The target was a RapZ C-terminal domain-containing protein from Pseudonocardiaceae.

Target sequence (residues written without a prefix): MTFHLTSFGYLHGTPPTADRVEDVRDRLRDPAAARDILDLDGHHPRVQAVVLNTPGAIQLLDNLVNYCELPATPNRIAIGCAGGRHRAPSLTELLAGLLRGRGHQVTVEHRDVHRPRVLHPN

Starting antibody Fv (heavy chain H: and light chain L:, each numbered sequentially): VH: QVQLLESGGKLVKPGGSLRLSCAASGFTIGDDLMIWIRQAPGKGLEWISYIKRYTGEKIYADSLMGRFTISRDNAKNSLYLQMNSLRTEDTAVYYCARQSRLTYSPDYPLGTWDHWGQGTLVTVSS VL: DIVMTQSPLSLPVTPGEPASISCRSSQSLEESDSSLYVEWYLQKPGQSPQLLIYLSFVRASGVPDRFSGSGSGTDFTLKISRVEAEDAGVYYCMQVYDRPHTFGGGTKVEIK

All structures and changes in binding described here were computed, and none was measured.

## Mutant 1

H:Tyr54→Asn with L:Phe57→Trp was predicted to improve binding. In CDR-H2, the tyrosine had rested against Pro71, whereas the asparagine met Glu69. In CDR-L2, tryptophan kept the phenylalanine's contact with Ala49 and also reached Gln48, adding a hydrogen bond that a phenyl ring cannot make. Either mutation could have contributed, and the pair became the template.

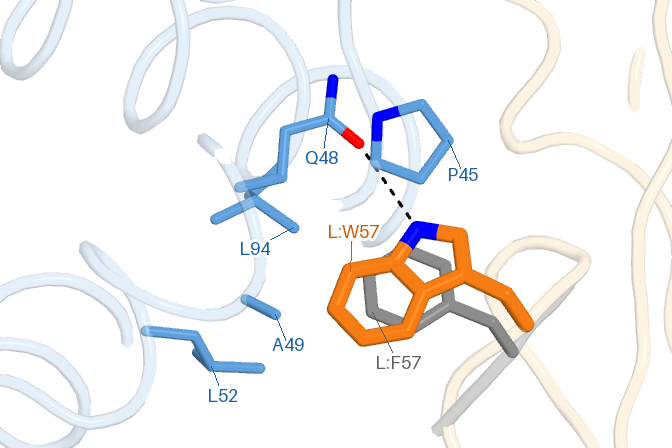
L:Phe57→Trp near Gln48 and Ala49, with the old side chain in gray, the new one in orange and target residues in blue. Here and below, any dashes link polar atoms that lie close in one sampled model; a bond that most other predictions lack is treated as absent in the text.

## Mutant 2

With L:Asp33→Gly and L:His101→Trp, predicted affinity rose. Glycine in CDR-L1 gave up most of the aspartate's contact with His43. In CDR-L3, tryptophan lost the histidine's hydrogen bond to the Arg100 backbone but extended from Gly101 to Gly103. Glycines leave the backbone exposed, which may suit a broad, flat ring. Both mutations were carried forward.

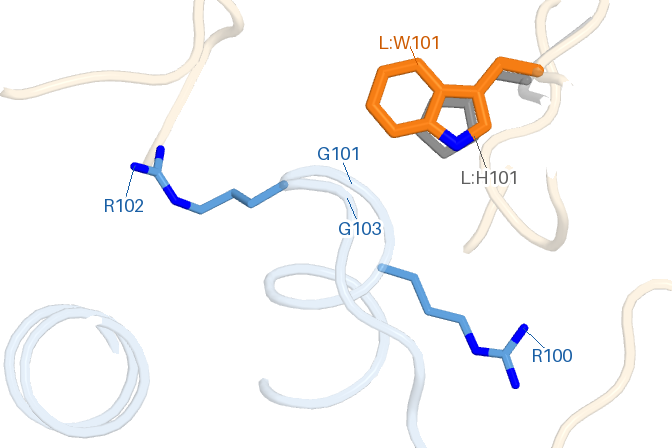
L:His101→Trp beside the target stretch from Arg100 to Gly103.

## Mutant 3

Combining H:Tyr104→Ile, L:Leu36→Tyr, L:Val96→Ala and L:Asp98→Thr was predicted to impair binding severely. L:Leu36 had nestled against Gln48, Glu93 and Leu94, but tyrosine only grazed Gln48. Alanine scarcely reached Arg100 and Gly101, which L:Val96 had covered. H:Ile104 lost the contact with Gln59, and L:Thr98 a faint one with Arg100. The fit apparently loosened at several sites, and the template was kept.

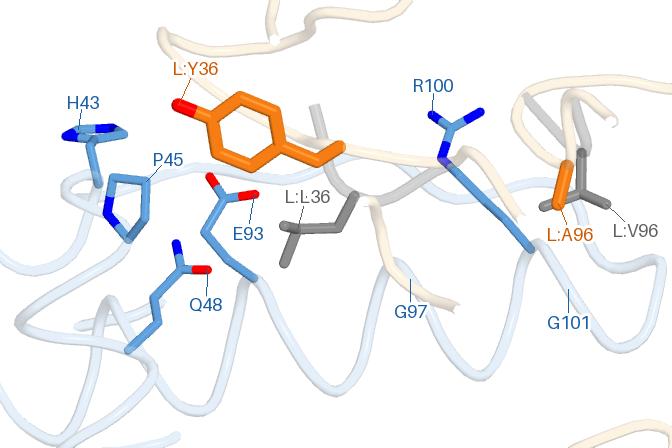
L:Leu36→Tyr and L:Val96→Ala, with Gln48, Glu93, Arg100 and Gly101.

## Mutant 4

Predicted affinity fell sharply for H:Asn54→Val, L:Ser34→Asn, L:Tyr97→Ala and L:Arg99→Asn. L:Ala97 preserved the main-chain hydrogen bond to Arg100 but had no ring to lay against it. L:Asn99 lost the arginine's bond to the Gly103 backbone, and H:Val54 lost touch with Glu69. L:Asn34 retained the serine's contacts and added a bond to the His43 backbone, yet the set was rejected.

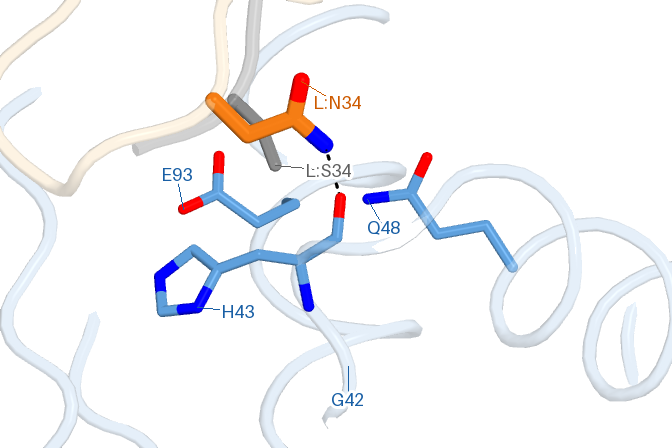
L:Ser34→Asn among His43, Gln48 and Glu93.

## Mutant 5

H:Leu102→Met plus L:Leu36→Tyr also lowered predicted affinity greatly. The CDR-H3 methionine kept Leu61 and Leu98 and added Asp62. This time the tyrosine hydrogen-bonded to Gln48 and the His43 backbone, but it again left Glu93 and Leu94, while L:Val58 parted from Leu52. Since mutant 3 shared this tyrosine, a bulky ring at L:36 seemed a poor fit. Neither mutation was kept.

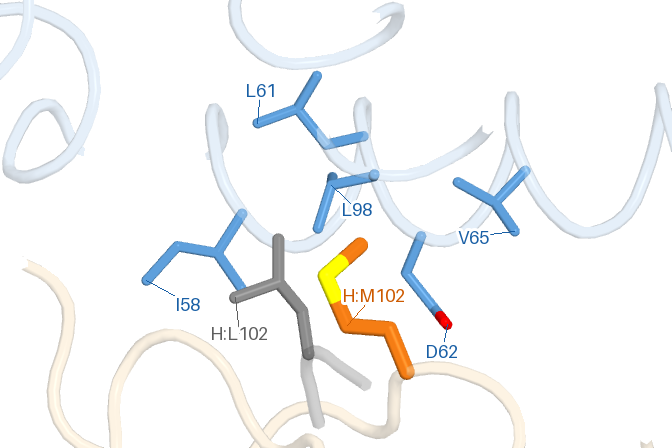
H:Leu102→Met near Leu61, Asp62 and Leu98.

## Mutant 6

A mutant carrying H:Leu33→Arg, H:Tyr50→Lys, H:Leu110→Phe and L:Ser34→Thr was predicted to impair binding heavily. H:Arg33 formed a salt bridge with Glu69 but put positive charge beside Arg102, where leucine had been neutral. H:Lys50 exchanged the tyrosine's hold on Gly103 for a bond to the Arg102 backbone, and L:Thr34 lost the bond to Gln48. Charge repulsion may have outweighed the wider hydrophobic contact of H:Phe110. The template stood.

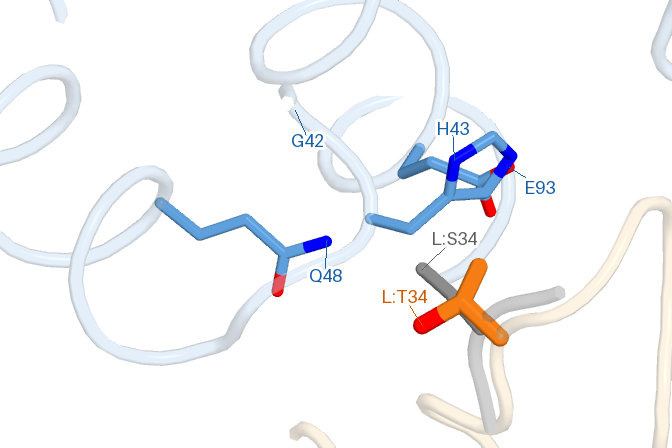
L:Ser34→Thr with His43, Gln48 and Glu93 nearby.

## Mutant 7

H:Asp32→Tyr, L:Ser32→Val, L:Tyr37→Glu and L:Arg99→Tyr together caused a steep fall in predicted affinity. L:Val32 still touched Val108 but lost the serine's hydrogen bonds to His43 and the Val108 backbone. L:Glu37 gained a salt bridge with Arg100 while uncovering Gly97, and the neighbouring CDR-L3 lost contacts with Arg100. L:Tyr99 kept the bond to Gly103, and H:32 stayed out of contact. The new ion pair seemingly could not offset the losses, and all four mutations were dropped.

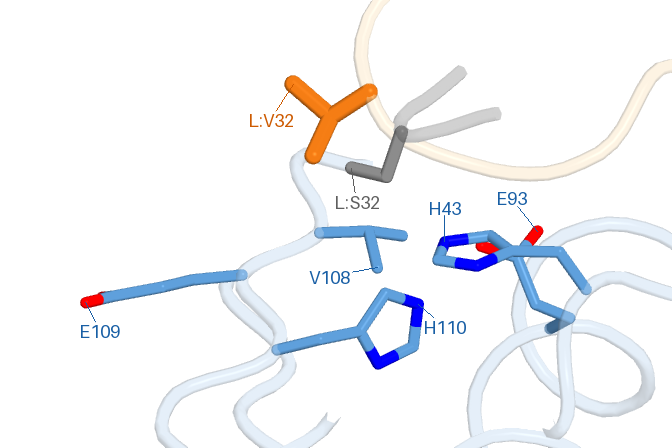
L:Ser32→Val near His43 and Val108.

## Mutant 8

The set H:Asn54→Tyr, L:Glu31→His, L:Gly33→Asn and L:Tyr97→Phe was predicted to impair binding. L:His31 lost the glutamate's salt bridge with Arg100 and its bond to the Val108 backbone. However, H:Tyr54 added Pro71, L:Asn33 restored contact with His43, and L:Phe97 engaged Arg100 just as tyrosine had. No single cause could be assigned, and the template was unchanged.

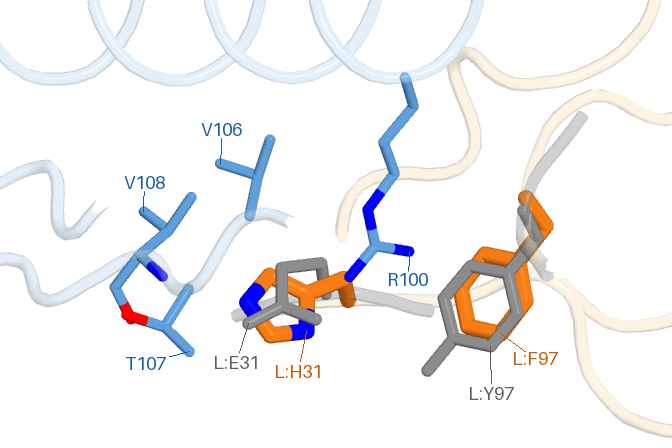
L:Glu31→His and L:Tyr97→Phe around Arg100 and Val108.

## Mutant 9

For H:Tyr50→Glu, L:Ser34→Thr, L:Val58→Ile and L:Tyr97→Asn, predicted affinity fell a long way. Replacing the two tyrosines removed most contact with Gly103 and the ring against Arg100. L:Thr34 shifted from Gln48 and Glu93 to His43, and L:Ile58, although larger than valine, hardly met Leu52. As in mutant 4, a main-chain bond at L:97 survived without its ring in a mutant that was discarded.

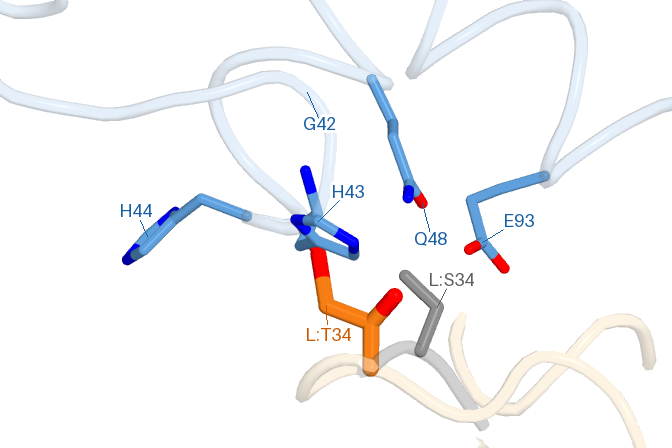
L:Ser34→Thr alongside His43, His44, Gln48 and Glu93.

## Mutant 10

H:Asp107→Asn with L:Glu31→Ser left predicted affinity about the same. Neither residue at H:107 made steady contact. Serine gave up the salt bridge with Arg100 and the contacts with Val108, suggesting that these were worth little. Exposed ion pairs often gain little because water solvates the separated charges well. The template was retained.

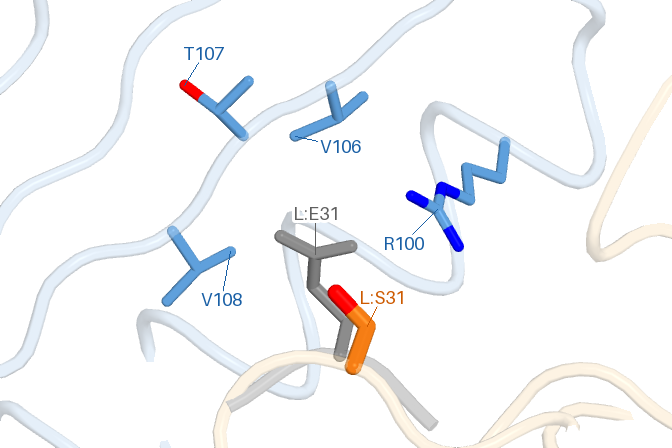
L:Glu31→Ser near Arg100 and Val108.

## Mutant 11

Together, H:Tyr104→Phe, H:Thr112→Gly, L:Leu36→Asn and L:Tyr97→Phe were predicted to improve binding. L:Asn36 traded the leucine's packing for a hydrogen bond to Gln48, offering a polar group without tyrosine's bulk. L:Phe97 preserved the contacts with Arg100. H:Phe104 left Gln59 and H:112 remained out of contact, but elsewhere in CDR-H3, H:Arg101 reached Asn66 and H:Leu110 reached Leu61 and Asp62. The loop may have settled differently, though no mutation was isolated. This became the template.

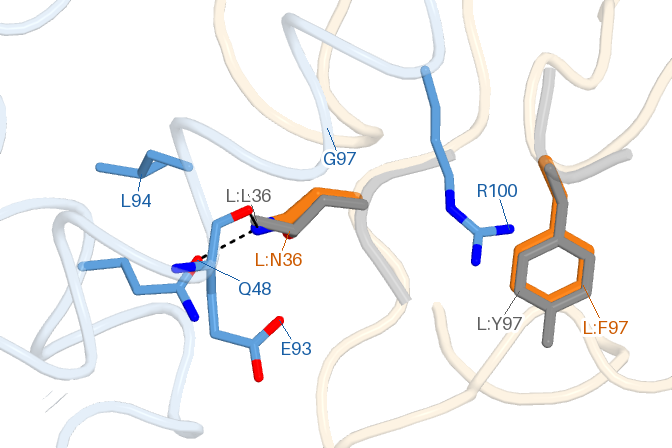
L:Leu36→Asn and L:Tyr97→Phe, with Gln48, Glu93 and Arg100.

## Mutant 12

Introducing H:Gln99→Glu, H:Gly111→Phe, L:Ser34→Asn and L:Leu55→Trp brought a large fall in predicted affinity. H:Glu99 lost the hydrogen bond to the Gly101 backbone, and L:Asn34 the one to Gln48. H:Phe111 moved onto Gly97 and Leu98, where L:Leu55 had sat, while L:Trp55 left Leu98 and spread toward Gln48, Glu93 and Leu94. The two rings may have crowded this helix, and H:Arg101 also lost Asn66. The set was rejected.

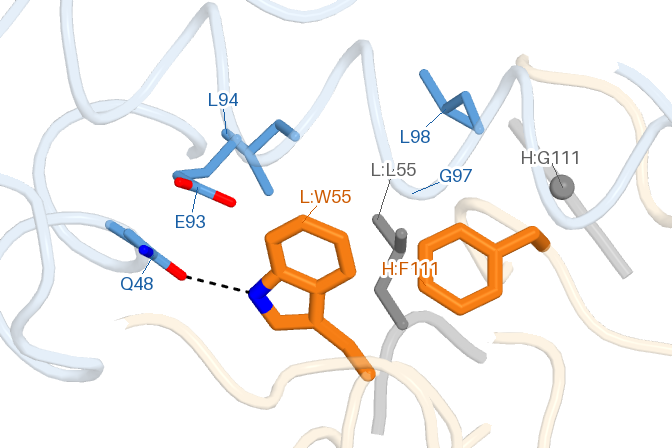
L:Leu55→Trp and H:Gly111→Phe by Leu94, Gly97 and Leu98.

## Mutant 13

L:Tyr37→Trp paired with L:Phe97→Pro was predicted to impair binding. Tryptophan stayed against Arg100 but no longer covered Gly97. Proline lost the main-chain hydrogen bond and nearly all contact with Arg100. Both changes disturbed the aromatic surroundings of this arginine, a plausible reason for the decline, and neither was kept.

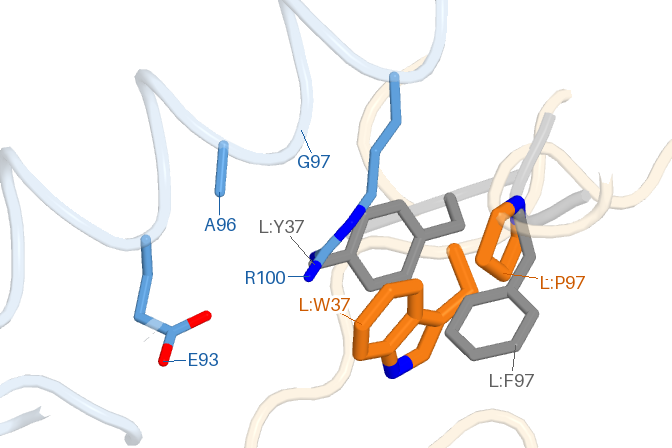
L:Tyr37→Trp and L:Phe97→Pro near Gly97 and Arg100.

## Mutant 14

Reverting mutant 1 through H:Asn54→Tyr and L:Trp57→Phe made little difference to predicted affinity. Tyrosine only brushed Glu69, which asparagine had contacted. Phenylalanine lost Leu52 but kept Gln48, Ala49 and Leu94. The earlier advantage thus seemed to depend on the surrounding sequence, and the template stayed as it was.

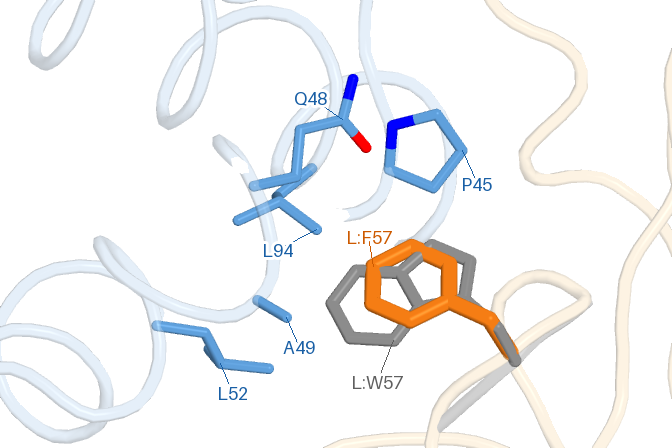
L:Trp57→Phe beside Gln48, Ala49, Leu52 and Leu94.

## Mutant 15

Predicted affinity held roughly steady with H:Asn54→Tyr and L:Glu31→Ile. Tyrosine touched Pro71 as well as Glu69, and isoleucine replaced the salt bridge with nonpolar contact to Arg100 and Val108. As in mutant 10, the charge at L:31 appeared dispensable. The mutations were not adopted.

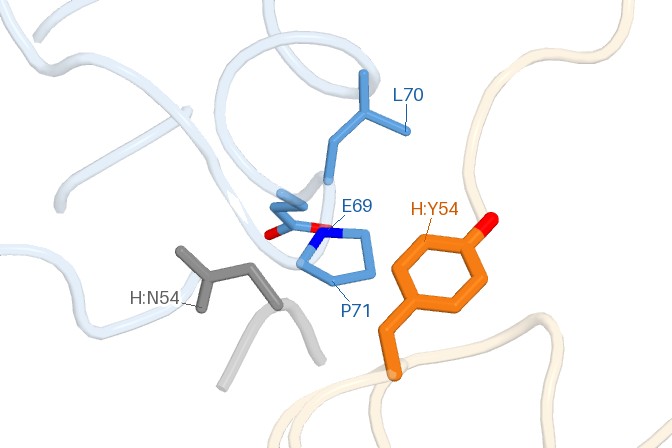
H:Asn54→Tyr near Glu69 and Pro71, with the old binder laid onto the new pose.

## Mutant 16

H:Asn54→Thr and L:Leu55→Phe were predicted to impair binding greatly. Threonine hydrogen-bonded to the Glu69 backbone, and phenylalanine added Leu94 to the leucine's contacts with Gly97 and Leu98. Elsewhere, H:Arg101 lost Asn66 and H:Arg53 lost its close fit against Glu69. Mutant 12 had likewise combined a ring at L:55 with loss of that Asn66 contact, so bulk here may have displaced the heavy chain. The template was kept.

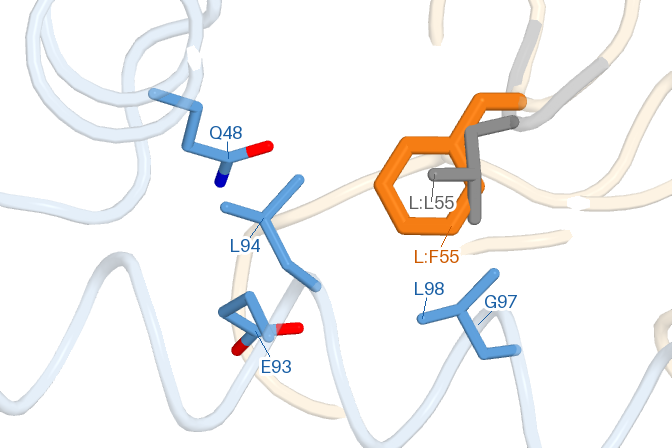
L:Leu55→Phe near Leu94, Gly97 and Leu98.

## The final design

Mutant 11 was the best overall, with predicted affinity far above that of the starting antibody. It carried H:Tyr54→Asn, H:Tyr104→Phe, H:Thr112→Gly, L:Asp33→Gly, L:Leu36→Asn, L:Phe57→Trp, L:Tyr97→Phe and L:His101→Trp.

Final sequence: VH: QVQLLESGGKLVKPGGSLRLSCAASGFTIGDDLMIWIRQAPGKGLEWISYIKRNTGEKIYADSLMGRFTISRDNAKNSLYLQMNSLRTEDTAVYYCARQSRLTFSPDYPLGGWDHWGQGTLVTVSS VL: DIVMTQSPLSLPVTPGEPASISCRSSQSLEESGSSNYVEWYLQKPGQSPQLLIYLSWVRASGVPDRFSGSGSGTDFTLKISRVEAEDAGVYYCMQVFDRPWTFGGGTKVEIK

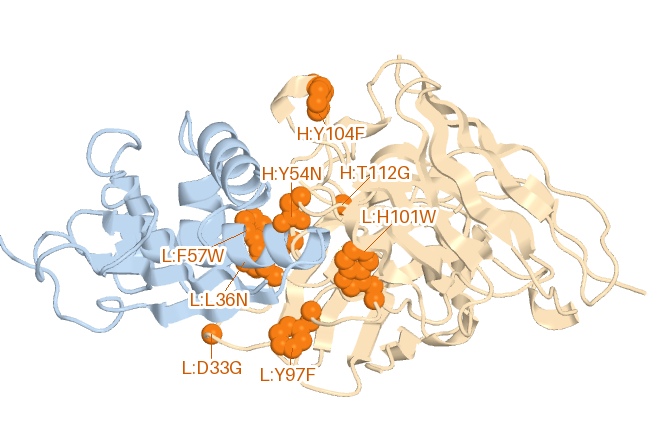
The final complex, with the target in pale blue, the binder in pale orange and side chains that differ from the start as orange spheres.

Every mutant combined mutations, so preferences at individual positions remained inferences. Around Gly97 to Gly103, the predictions favored aromatic and aliphatic cover: Tyr at L:37 and H:50, Phe or Tyr at L:97, Trp at L:101, Val at L:96 and Leu at L:55. Near His43, Gln48 and Glu93 they favored small hydrogen-bonding residues, namely Ser at L:32 and L:34 and Asn at L:36. H:Leu102 and H:Leu110 supplied hydrophobic contact around Ile58, while H:Arg53 and H:Arg101 provided polar partners for Asn66 and Glu69. L:57 accepted Phe or Trp, H:54 accepted Asn or Tyr, and L:31 needed no charge.

The predictions argued against large rings at L:36 or L:55, Asn or Thr at L:34, removal of the ring at L:97, and charged replacements for H:Leu33, H:Tyr50 or L:Tyr37. Overall, they favored side chains that fitted the available space over those that merely added contacts or salt bridges.